Prefoldin subunit 4 minibinder: a mutant-by-mutant walk through a computed design run

Target, prefoldin subunit 4 from Ochrophyta (possibly one domain of it): MSATGVMREVNPSEDKCKAKTPDDAPDVEVRKEDQEMINEFGRLNNQYLELDEDLANLKEQLEKLDDAVTELMVGVGGPVRLSLGEAFMDVSEDYATEHCERKQEQLQAKVEELGREKEKITTRQMELKKVLYGRFGSSINLENS
Starting binder, an 84-residue minibinder: SLDRKLARLARRIKSGEAEVSEMVEVFRAVLDDFMRRGPSNEEAEAAARYFKALLQYFVDDEAEIEAGAREIDRLVEEYKRLNS

Here is the predicted structure of the unmutated complex.
Amino acid sequence: MSATGVMREVNPSEDKCKAKTPDDAPDVEVRKEDQEMINEFGRLNNQYLELDEDLANLKEQLEKLDDAVTELMVGVGGPVRLSLGEAFMDVSEDYATEHCERKQEQLQAKVEELGREKEKITTRQMELKKVLYGRFGSSINLENS
Amino acid sequence: SLDRKLARLARRIKSGEAEVSEMVEVFRAVLDDFMRRGPSNEEAEAAARYFKALLQYFVDDEAEIEAGAREIDRLVEEYKRLNS
Repeated sequence: MSATGVMREVNPSEDKCKAKTPDDAPDVEVRKEDQEMINEFGRLNNQYLELDEDLANLKEQLEKLDDAVTELMVGVGGPVRLSLGEAFMDVSEDYATEHCERKQEQLQAKVEELGREKEKITTRQMELKKVLYGRFGSSINLENS
Repeated sequence: SLDRKLARLARRIKSGEAEVSEMVEVFRAVLDDFMRRGPSNEEAEAAARYFKALLQYFVDDEAEIEAGAREIDRLVEEYKRLNS
């Protein structure tokens, strides 16, 4: 679905606003403010998609960190331990506890930040939908999948 | 020696100074040691997983992590070819 809605151009010679019906052709004038709201909706939709992609990447990084902790713990107990010696034992046990928690906390905080940004976008898009569907009914489509 | 290289790498990791190239260089030395002592593809793959975990945890730049992981994989494939 397009980031922008479908809209008819305003005809300046029609200065009446008609009551909307679900089945009628769009008779309502498109104002400058309406076009600005449609453009804003499109920008917000693009921003939302970018945040979704960023969020998916952060969650994948969190999964990779979980896997890495497991691997560091298992590696200490297997053939890698024989080859890496006591030096890497110390790193994987002490440093992993402290720095894993820090890196995971930073990534989780970013996930929460992006989630809040998405909520702000969704809220604004709902406001725009109410206004634009109220004015244009079935002649505009702001739904996406 | 390999022990000395591992100890130095561990110190540099703990101080936050280790670079991806150093981790990969030490990994190469680990594989060289494995080849001398009796090669095993399973052991090489386990060491690769361990060094990739080190990259994931101690390197902040995702592009550097991915580049390091690709080089580790290349070294494992070379090791397997020589061991076949």

Prefoldin is a co-chaperone that passes unfolded proteins on to a chaperonin. The site was mostly helical. One stretch of the target offered L65, A68, V69 and L72, and another offered L84, F88, V91 and Y95, with A96, H99 and C100 further along. G75 and V76 sat in a loop. Polar groups lay among these greasy ones, notably K64, E71, S83 and K103.

The starting binder met this surface mainly with helices 1 and 3. From helix 1, L6 and L9 reached F88, while I13 and K14 reached V91, and K14 also paired with the target's D90. From helix 3, Y50, A53, L54 and Y57 covered much of the rest, and R49 formed a salt bridge with E71. All the structures here, and every verdict on binding, came from computation and not from an experiment. Each mutant was compared with the current lead, which at first was the starting binder.

The first mutant was R49L+A53L, two replacements on helix 3. Predicted affinity was about the same as the current lead's, so the lead stayed. R49 had been paired with the target's E71; L49 gave that up and touched V76 instead. L53 kept A68 and E71 but swapped L72 for V76. The new greasy contacts may have offset the lost salt bridge, though the pair can't be split.

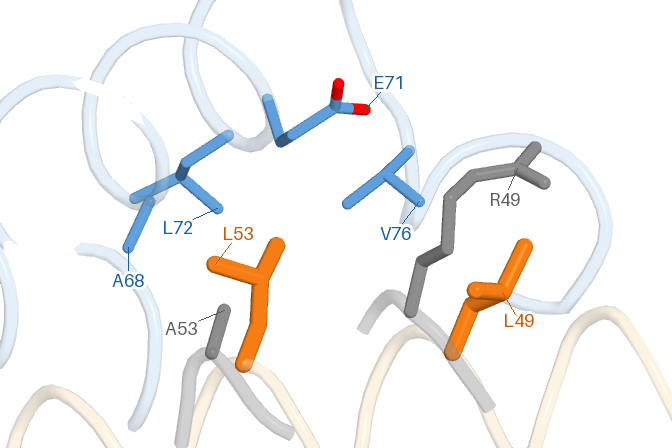
Close-up of R49L+A53L, old side chains gray, new ones orange and target residues A68, E71, L72 and V76 blue. Throughout, dashed lines are the polar contacts of just the one model drawn; the description keeps to bonds found in a majority of the models.

Next came I13V on helix 1 with Y57V on helix 3. With both in place, the binder was predicted to bind the target far more avidly, and this mutant became the current lead. V13 kept only a faint touch on V91, where I13 had made a fuller contact. Y57 had met L65, V69 and C100; V57 met L65, A68, L72 and A96, and its backbone hydrogen-bonded to H99. A small aliphatic side chain probably suited this greasy patch better than a bulky phenol, but the two replacements were made together.

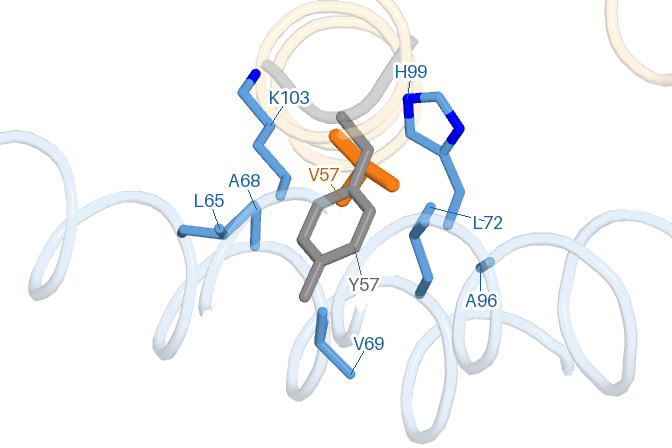
Close-up of Y57V with target residues L65, A68, V69, L72, A96, H99 and K103.

V13I+E43V put isoleucine back on helix 1 and changed a residue on helix 3. There was no real change in predicted binding, and the lead stayed. I13 now reached F88 instead of grazing V91, and V43 kept E43's contact with P79. So the negative charge at 43 did not look essential. The result also hints that I13V was not the main source of the previous gain, although E43V clouds that reading.

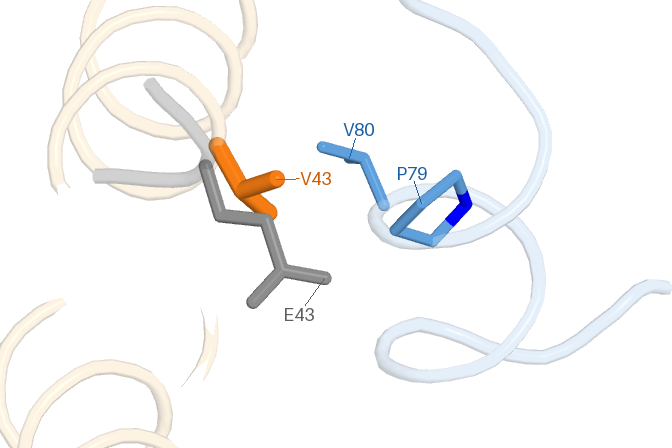
Close-up of E43V with target residues P79 and V80.

V59A+L82E paired a loop residue with one on helix 4. If tested, it would be expected to come out behind the current lead, which was kept. The contacts don't say why: residue 59 held its backbone hydrogen bond to K103, and residue 82 touched nothing on the target before or after.

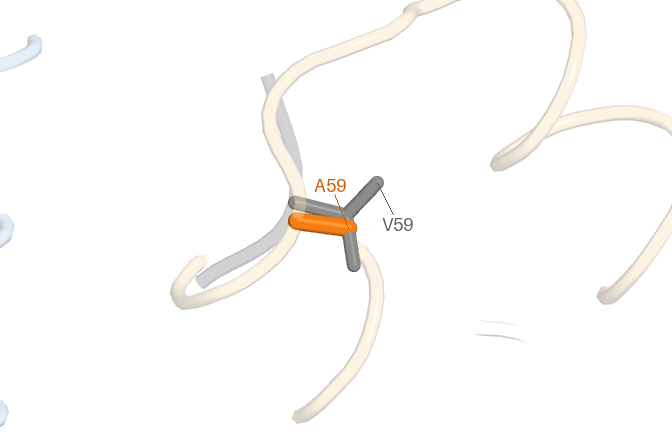
Close-up of V59A, with no target residue close enough to be drawn.

L6F+R49H changed one residue on helix 1 and one on helix 3. Predicted affinity was diminished, and the lead stayed. F6 kept F88 but traded L84 for A87 and M89. H49 only grazed E71, and the binder's R37 lost its hydrogen bond to S83. Histidine is mostly uncharged at neutral pH, so a weaker pull on E71 may have contributed.

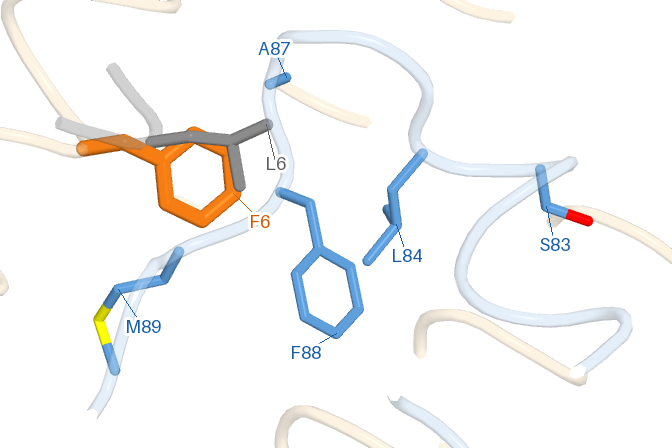
Close-up of L6F with target residues S83, L84, A87, F88 and M89.

L9K+E43K placed a lysine on helix 1 and another on helix 3. The binder was predicted to bind the target far less avidly, so the lead was kept. L9 had rested against F88 and E43 against P79; neither lysine held a contact, and the whole pose moved. L6 and Y50 both lost L84. A charged group is a poor stand-in for leucine beside a phenylalanine, which is a likely part of the problem.

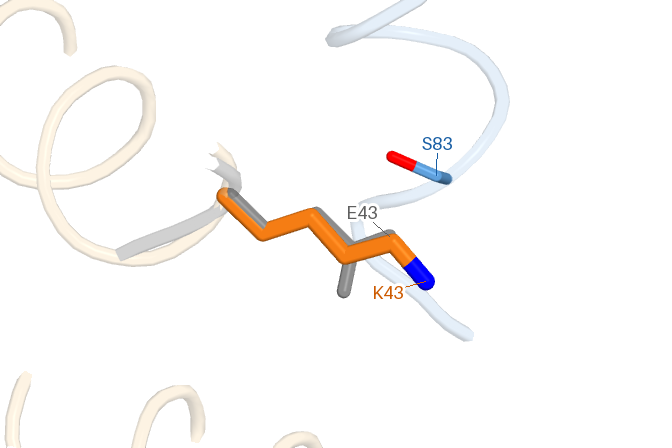
Close-up of E43K, the old binder laid onto the new pose, with target residue S83.

S1G+K14E altered the binder's first residue and a helix 1 position. This was a worse binder by prediction, and the lead stayed. Residue 1 had no target contact either way. K14 had lain along V91 and Y95; E14 kept Y95, with a backbone hydrogen bond to it, but lost V91. The target's D90 is close by, so a negative charge here probably met repulsion.

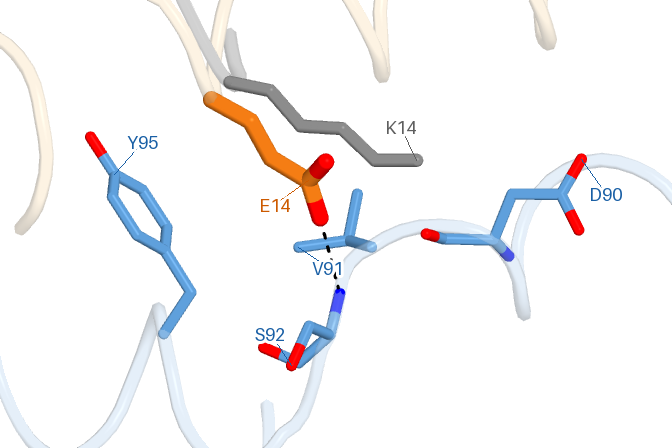
Close-up of K14E with target residues D90, V91, S92 and Y95.

F34M+E62Q changed helix 2 and helix 4. If tested, it should come out about level with the current lead, which was kept. M34 touched S83 more weakly than F34 had. Q62 held on to Q61 but, being neutral, lost E62's salt bridge with K64. Neither loss carried a visible predicted cost, so both contacts may be peripheral.

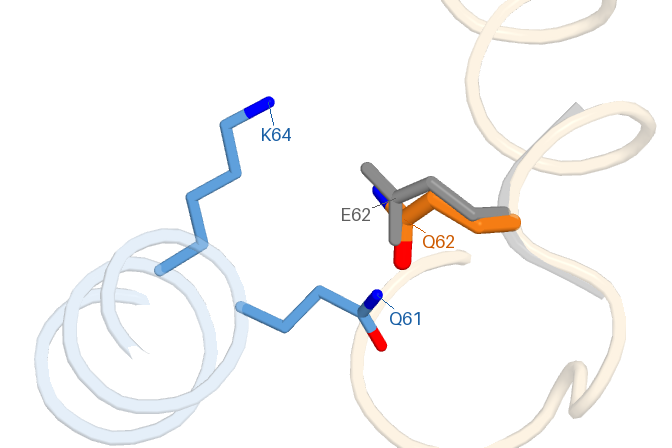
Close-up of E62Q with target residues Q61 and K64.

L9F+K14Y put two aromatic residues on helix 1. Predicted affinity fell, and the lead stayed. F9 lost the contact with F88 that L9 had made. Y14 did well on paper, touching F88, V91, S92 and Y95 and hydrogen-bonding through its side chain to the backbone of F88. The larger ring at 9 may simply not have fitted, and Y14's extra contacts didn't make up the difference.

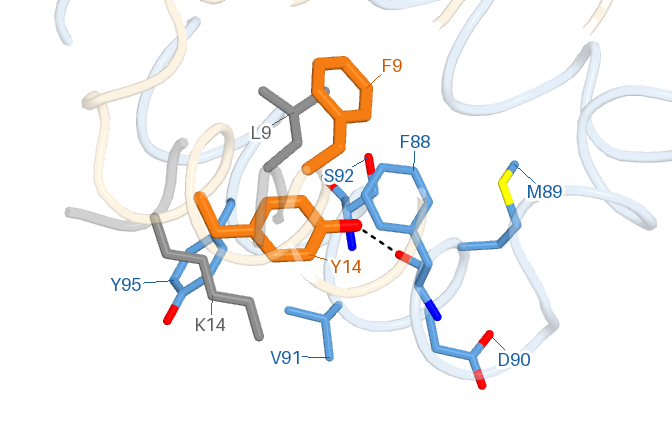
Close-up of L9F+K14Y with target residues F88, M89, D90, V91, S92 and Y95.

L9M+A53M placed methionine on helix 1 and on helix 3. The binder was expected to bind far less avidly, and the lead was kept. M9 still met F88, and M53 still met A68, E71 and L72. The one listed loss was V57's contact with L65, which seems too little to explain so large a drop.

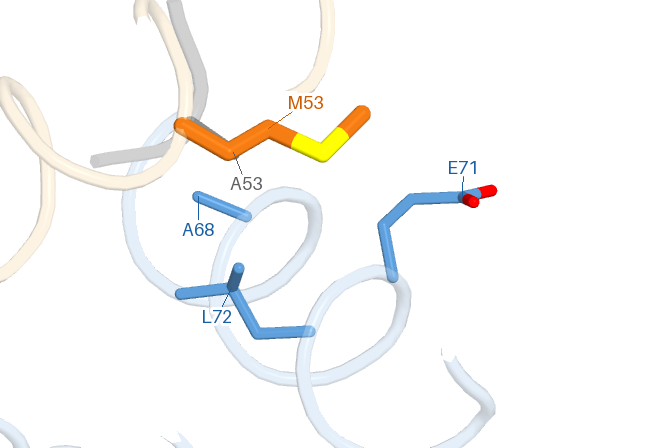
Close-up of A53M with target residues A68, E71 and L72.

F34Y+A53I changed helix 2 and helix 3. It was a worse binder by prediction, and the lead stayed. Y34 kept S83 and added a hydrogen bond to it, while I53 kept all of A53's partners. Around them, R37 lost its hydrogen bond to S83, L54 lost L72 and V57 lost L65. Extra bulk at 53 might have disturbed those neighbors, but A53L had come out level in the earlier background, so size alone is not a full answer.

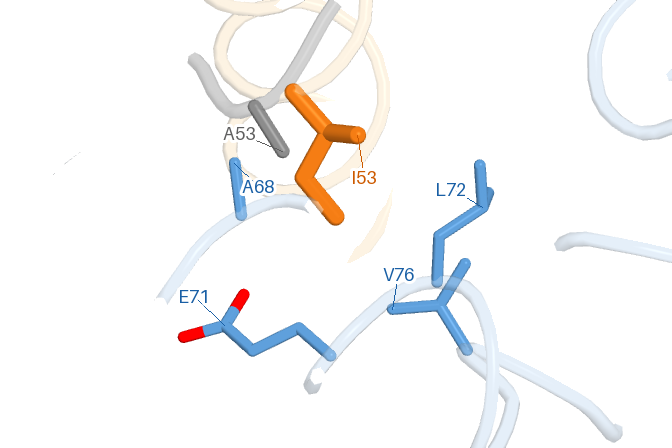
Close-up of A53I with target residues A68, E71, L72 and V76.

A10L+F51L put leucines on helix 1 and helix 3. If tested, it should come out behind the current lead, which was kept. L10 made firmer contact with F88 and V91 than A10 had. L51, however, lost F51's contact with L84, L6 let go of L84 too, and R37 lost S83. The smaller, non-aromatic side chain at 51 may have left L84 poorly covered.

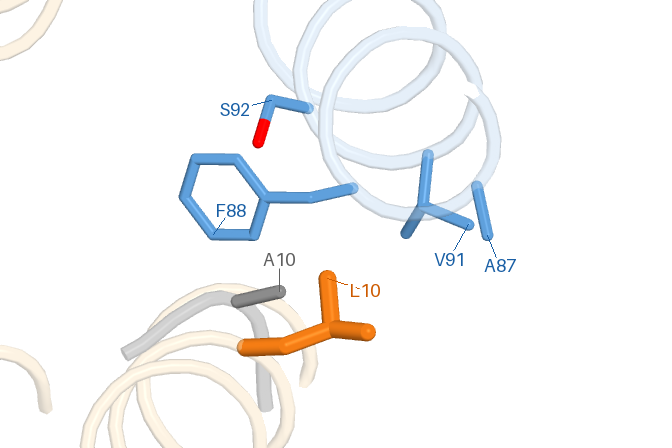
Close-up of A10L with target residues A87, F88, V91 and S92.

D32G+V57D changed helix 2 and helix 3. Predicted affinity was far lower, and the lead stayed. D32 had made no target contact, whereas V57 had been nestled among L65, A68, L72 and A96. The modelled complex was too uncertain to read contacts from. A negative charge amid those greasy residues is the likelier culprit.

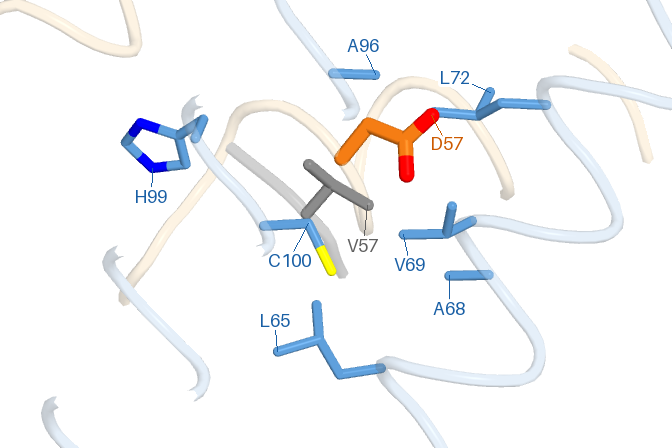
Close-up of V57D, laid onto the earlier design's pose, with target residues L65, A68, V69, L72, A96, H99 and C100.

K14R+F51L changed helix 1 and helix 3. The binder was predicted to bind less avidly, and the lead was kept. R14 held V91 but lost Y95, L51 moved from L84 to F88, and R37 again lost S83. R14 kept the positive charge, so the loss of F51's aromatic ring is the more suspect change, though this mutant alone can't settle it.

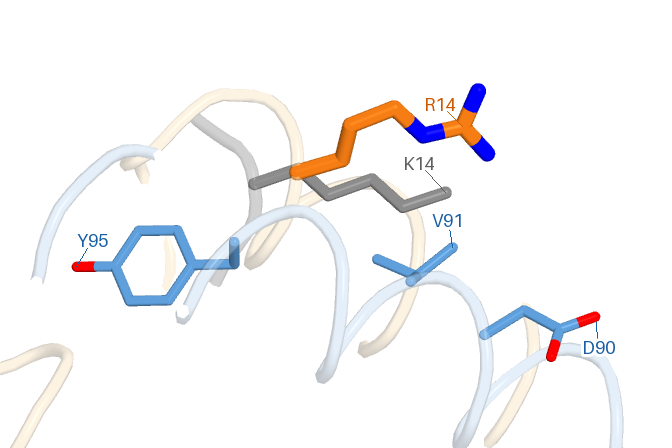
Close-up of K14R with target residues D90, V91 and Y95.

V13I+K14R changed two neighbors on helix 1. This was a better binder by prediction, a plain gain, and it became the current lead. I13 reached F88, V91 and Y95 where V13 had only brushed V91, and R14 kept K14's contacts with V91 and Y95. Isoleucine's extra greasy surface probably helped, but neither replacement was shown to work alone.

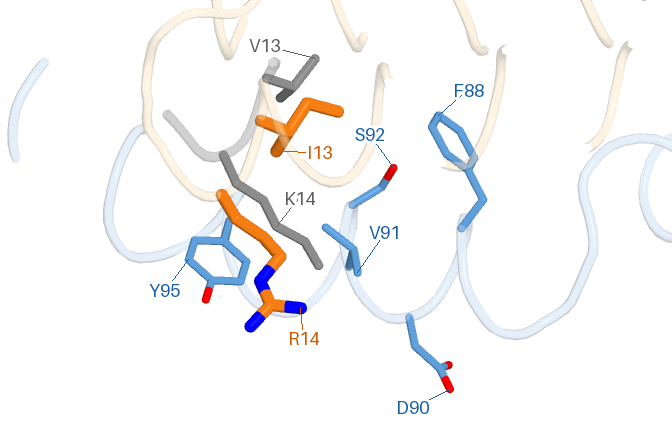
Close-up of V13I+K14R with target residues F88, D90, V91, S92 and Y95.

L2M+L54I changed helix 1 and helix 3. If tested, it should come out behind the current lead, which was kept. M2 lost L2's contact with S83, and I54 kept F88 but lost L72. F34, R49 and Y50 picked up contacts, while D33 lost its hydrogen bond to S83, F51 lost L84 and V57 lost V69. The poorer cover over L72 and L84 may have outweighed the gains.

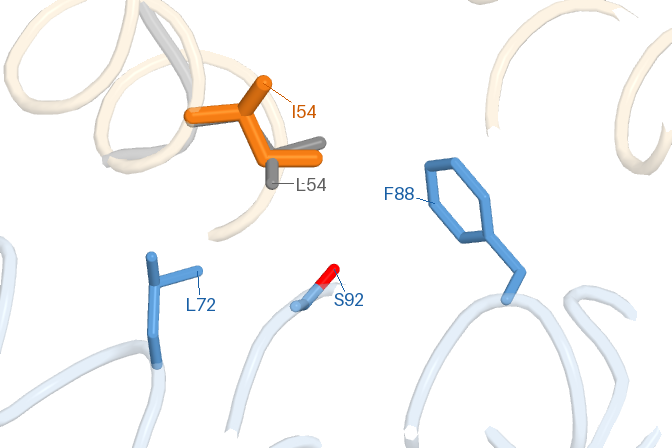
Close-up of L54I with target residues L72, F88 and S92.

A10G+R14Q changed two helix 1 positions. Predicted affinity was diminished, and the lead stayed. G10 only skimmed V91. Q14 kept V91 and Y95, and its side chain hydrogen-bonded to the backbone of D90 and S92, yet I13 lost both F88 and Y95. Glycine has no side chain and tends to loosen helices, which may have cost more than Q14's new bonds returned.

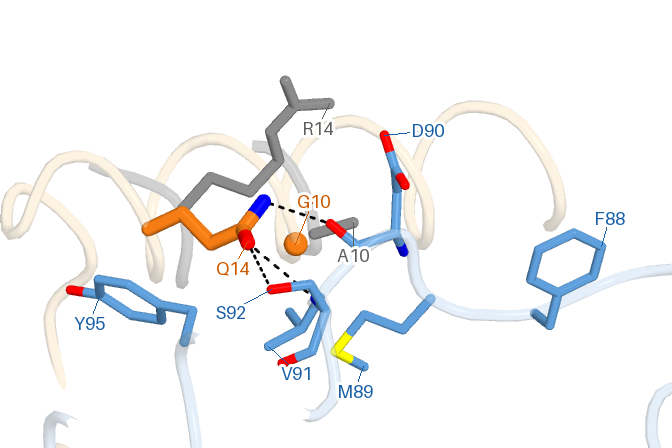
Close-up of A10G+R14Q with target residues F88, M89, D90, V91, S92 and Y95.

L9D+I65N changed helix 1 and helix 4. The binder was predicted to bind far less avidly, and the lead was kept. D9 lost F88, and N65 lost a faint touch on K103. A10 shifted from V91 to F88, and I13 lost V91 and Y95. Putting a charge where leucine had met F88 is the probable main fault.

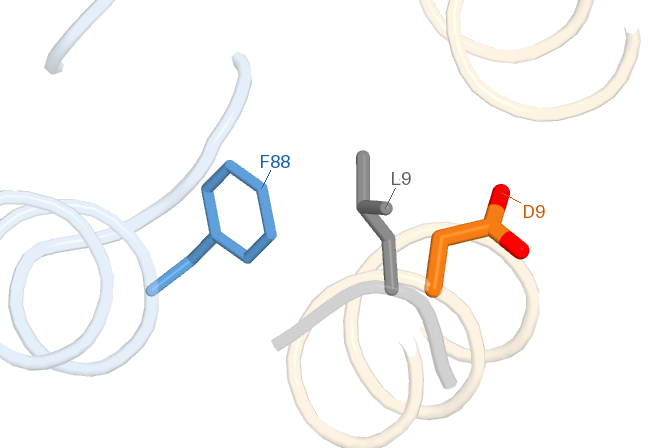
Close-up of L9D with target residue F88.

That left V13I+K14R, built on the Y57V background, as the overall best, predicted to bind far better than the starting binder. It differed from the start only by K14R and Y57V, since position 13 had returned to isoleucine.

Final binder: SLDRKLARLARRIRSGEAEVSEMVEVFRAVLDDFMRRGPSNEEAEAAARYFKALLQVFVDDEAEIEAGAREIDRLVEEYKRLNS

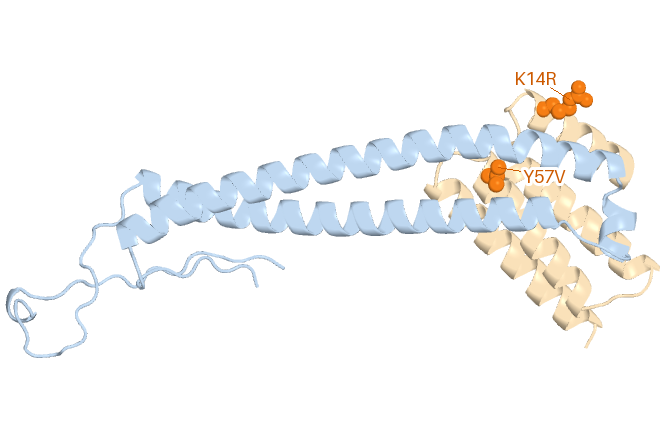
The whole final complex, target pale blue and binder pale orange, with side chains that differ from the start as orange spheres.

So what did this target want, going by the predictions? Mostly a well-fitted greasy face. Position 9 favored leucine against F88: lysine, aspartate, phenylalanine and methionine all came out behind, though always alongside another replacement. Position 57 favored a compact aliphatic such as valine among L65, A68, L72 and A96, and aspartate there went with a collapse in the prediction. Position 13 favored isoleucine next to R14, reaching F88, V91 and Y95; with K14 and E43V, it was merely level with valine.

Position 14 favored a long, positively charged side chain near D90, V91 and Y95. Glutamate, tyrosine and glutamine all fell behind, and arginine did well with I13 but not with F51L. Position 10 favored alanine over both leucine and glycine. Position 51 favored phenylalanine on L84, since leucine trailed twice. Leucine looked the safer choice at 6 and 54, on one paired test each. Alanine at 53 was a sound default: leucine was tolerated once, while isoleucine and methionine came with losses.

The polar rim was less clear-cut. R49's salt bridge with E71 looked useful but not proven, because R49L came out level and R49H behind. E62 could lose its charge without a predicted penalty, and E43 could become valine, though lysine there accompanied a large drop. The predictions favor keeping charges out of the greasy center, avoiding negative charge near D90, and not judging a replacement by its new contacts alone: Y14, Q14 and Y34 all gained hydrogen bonds in mutants that were still predicted to be worse.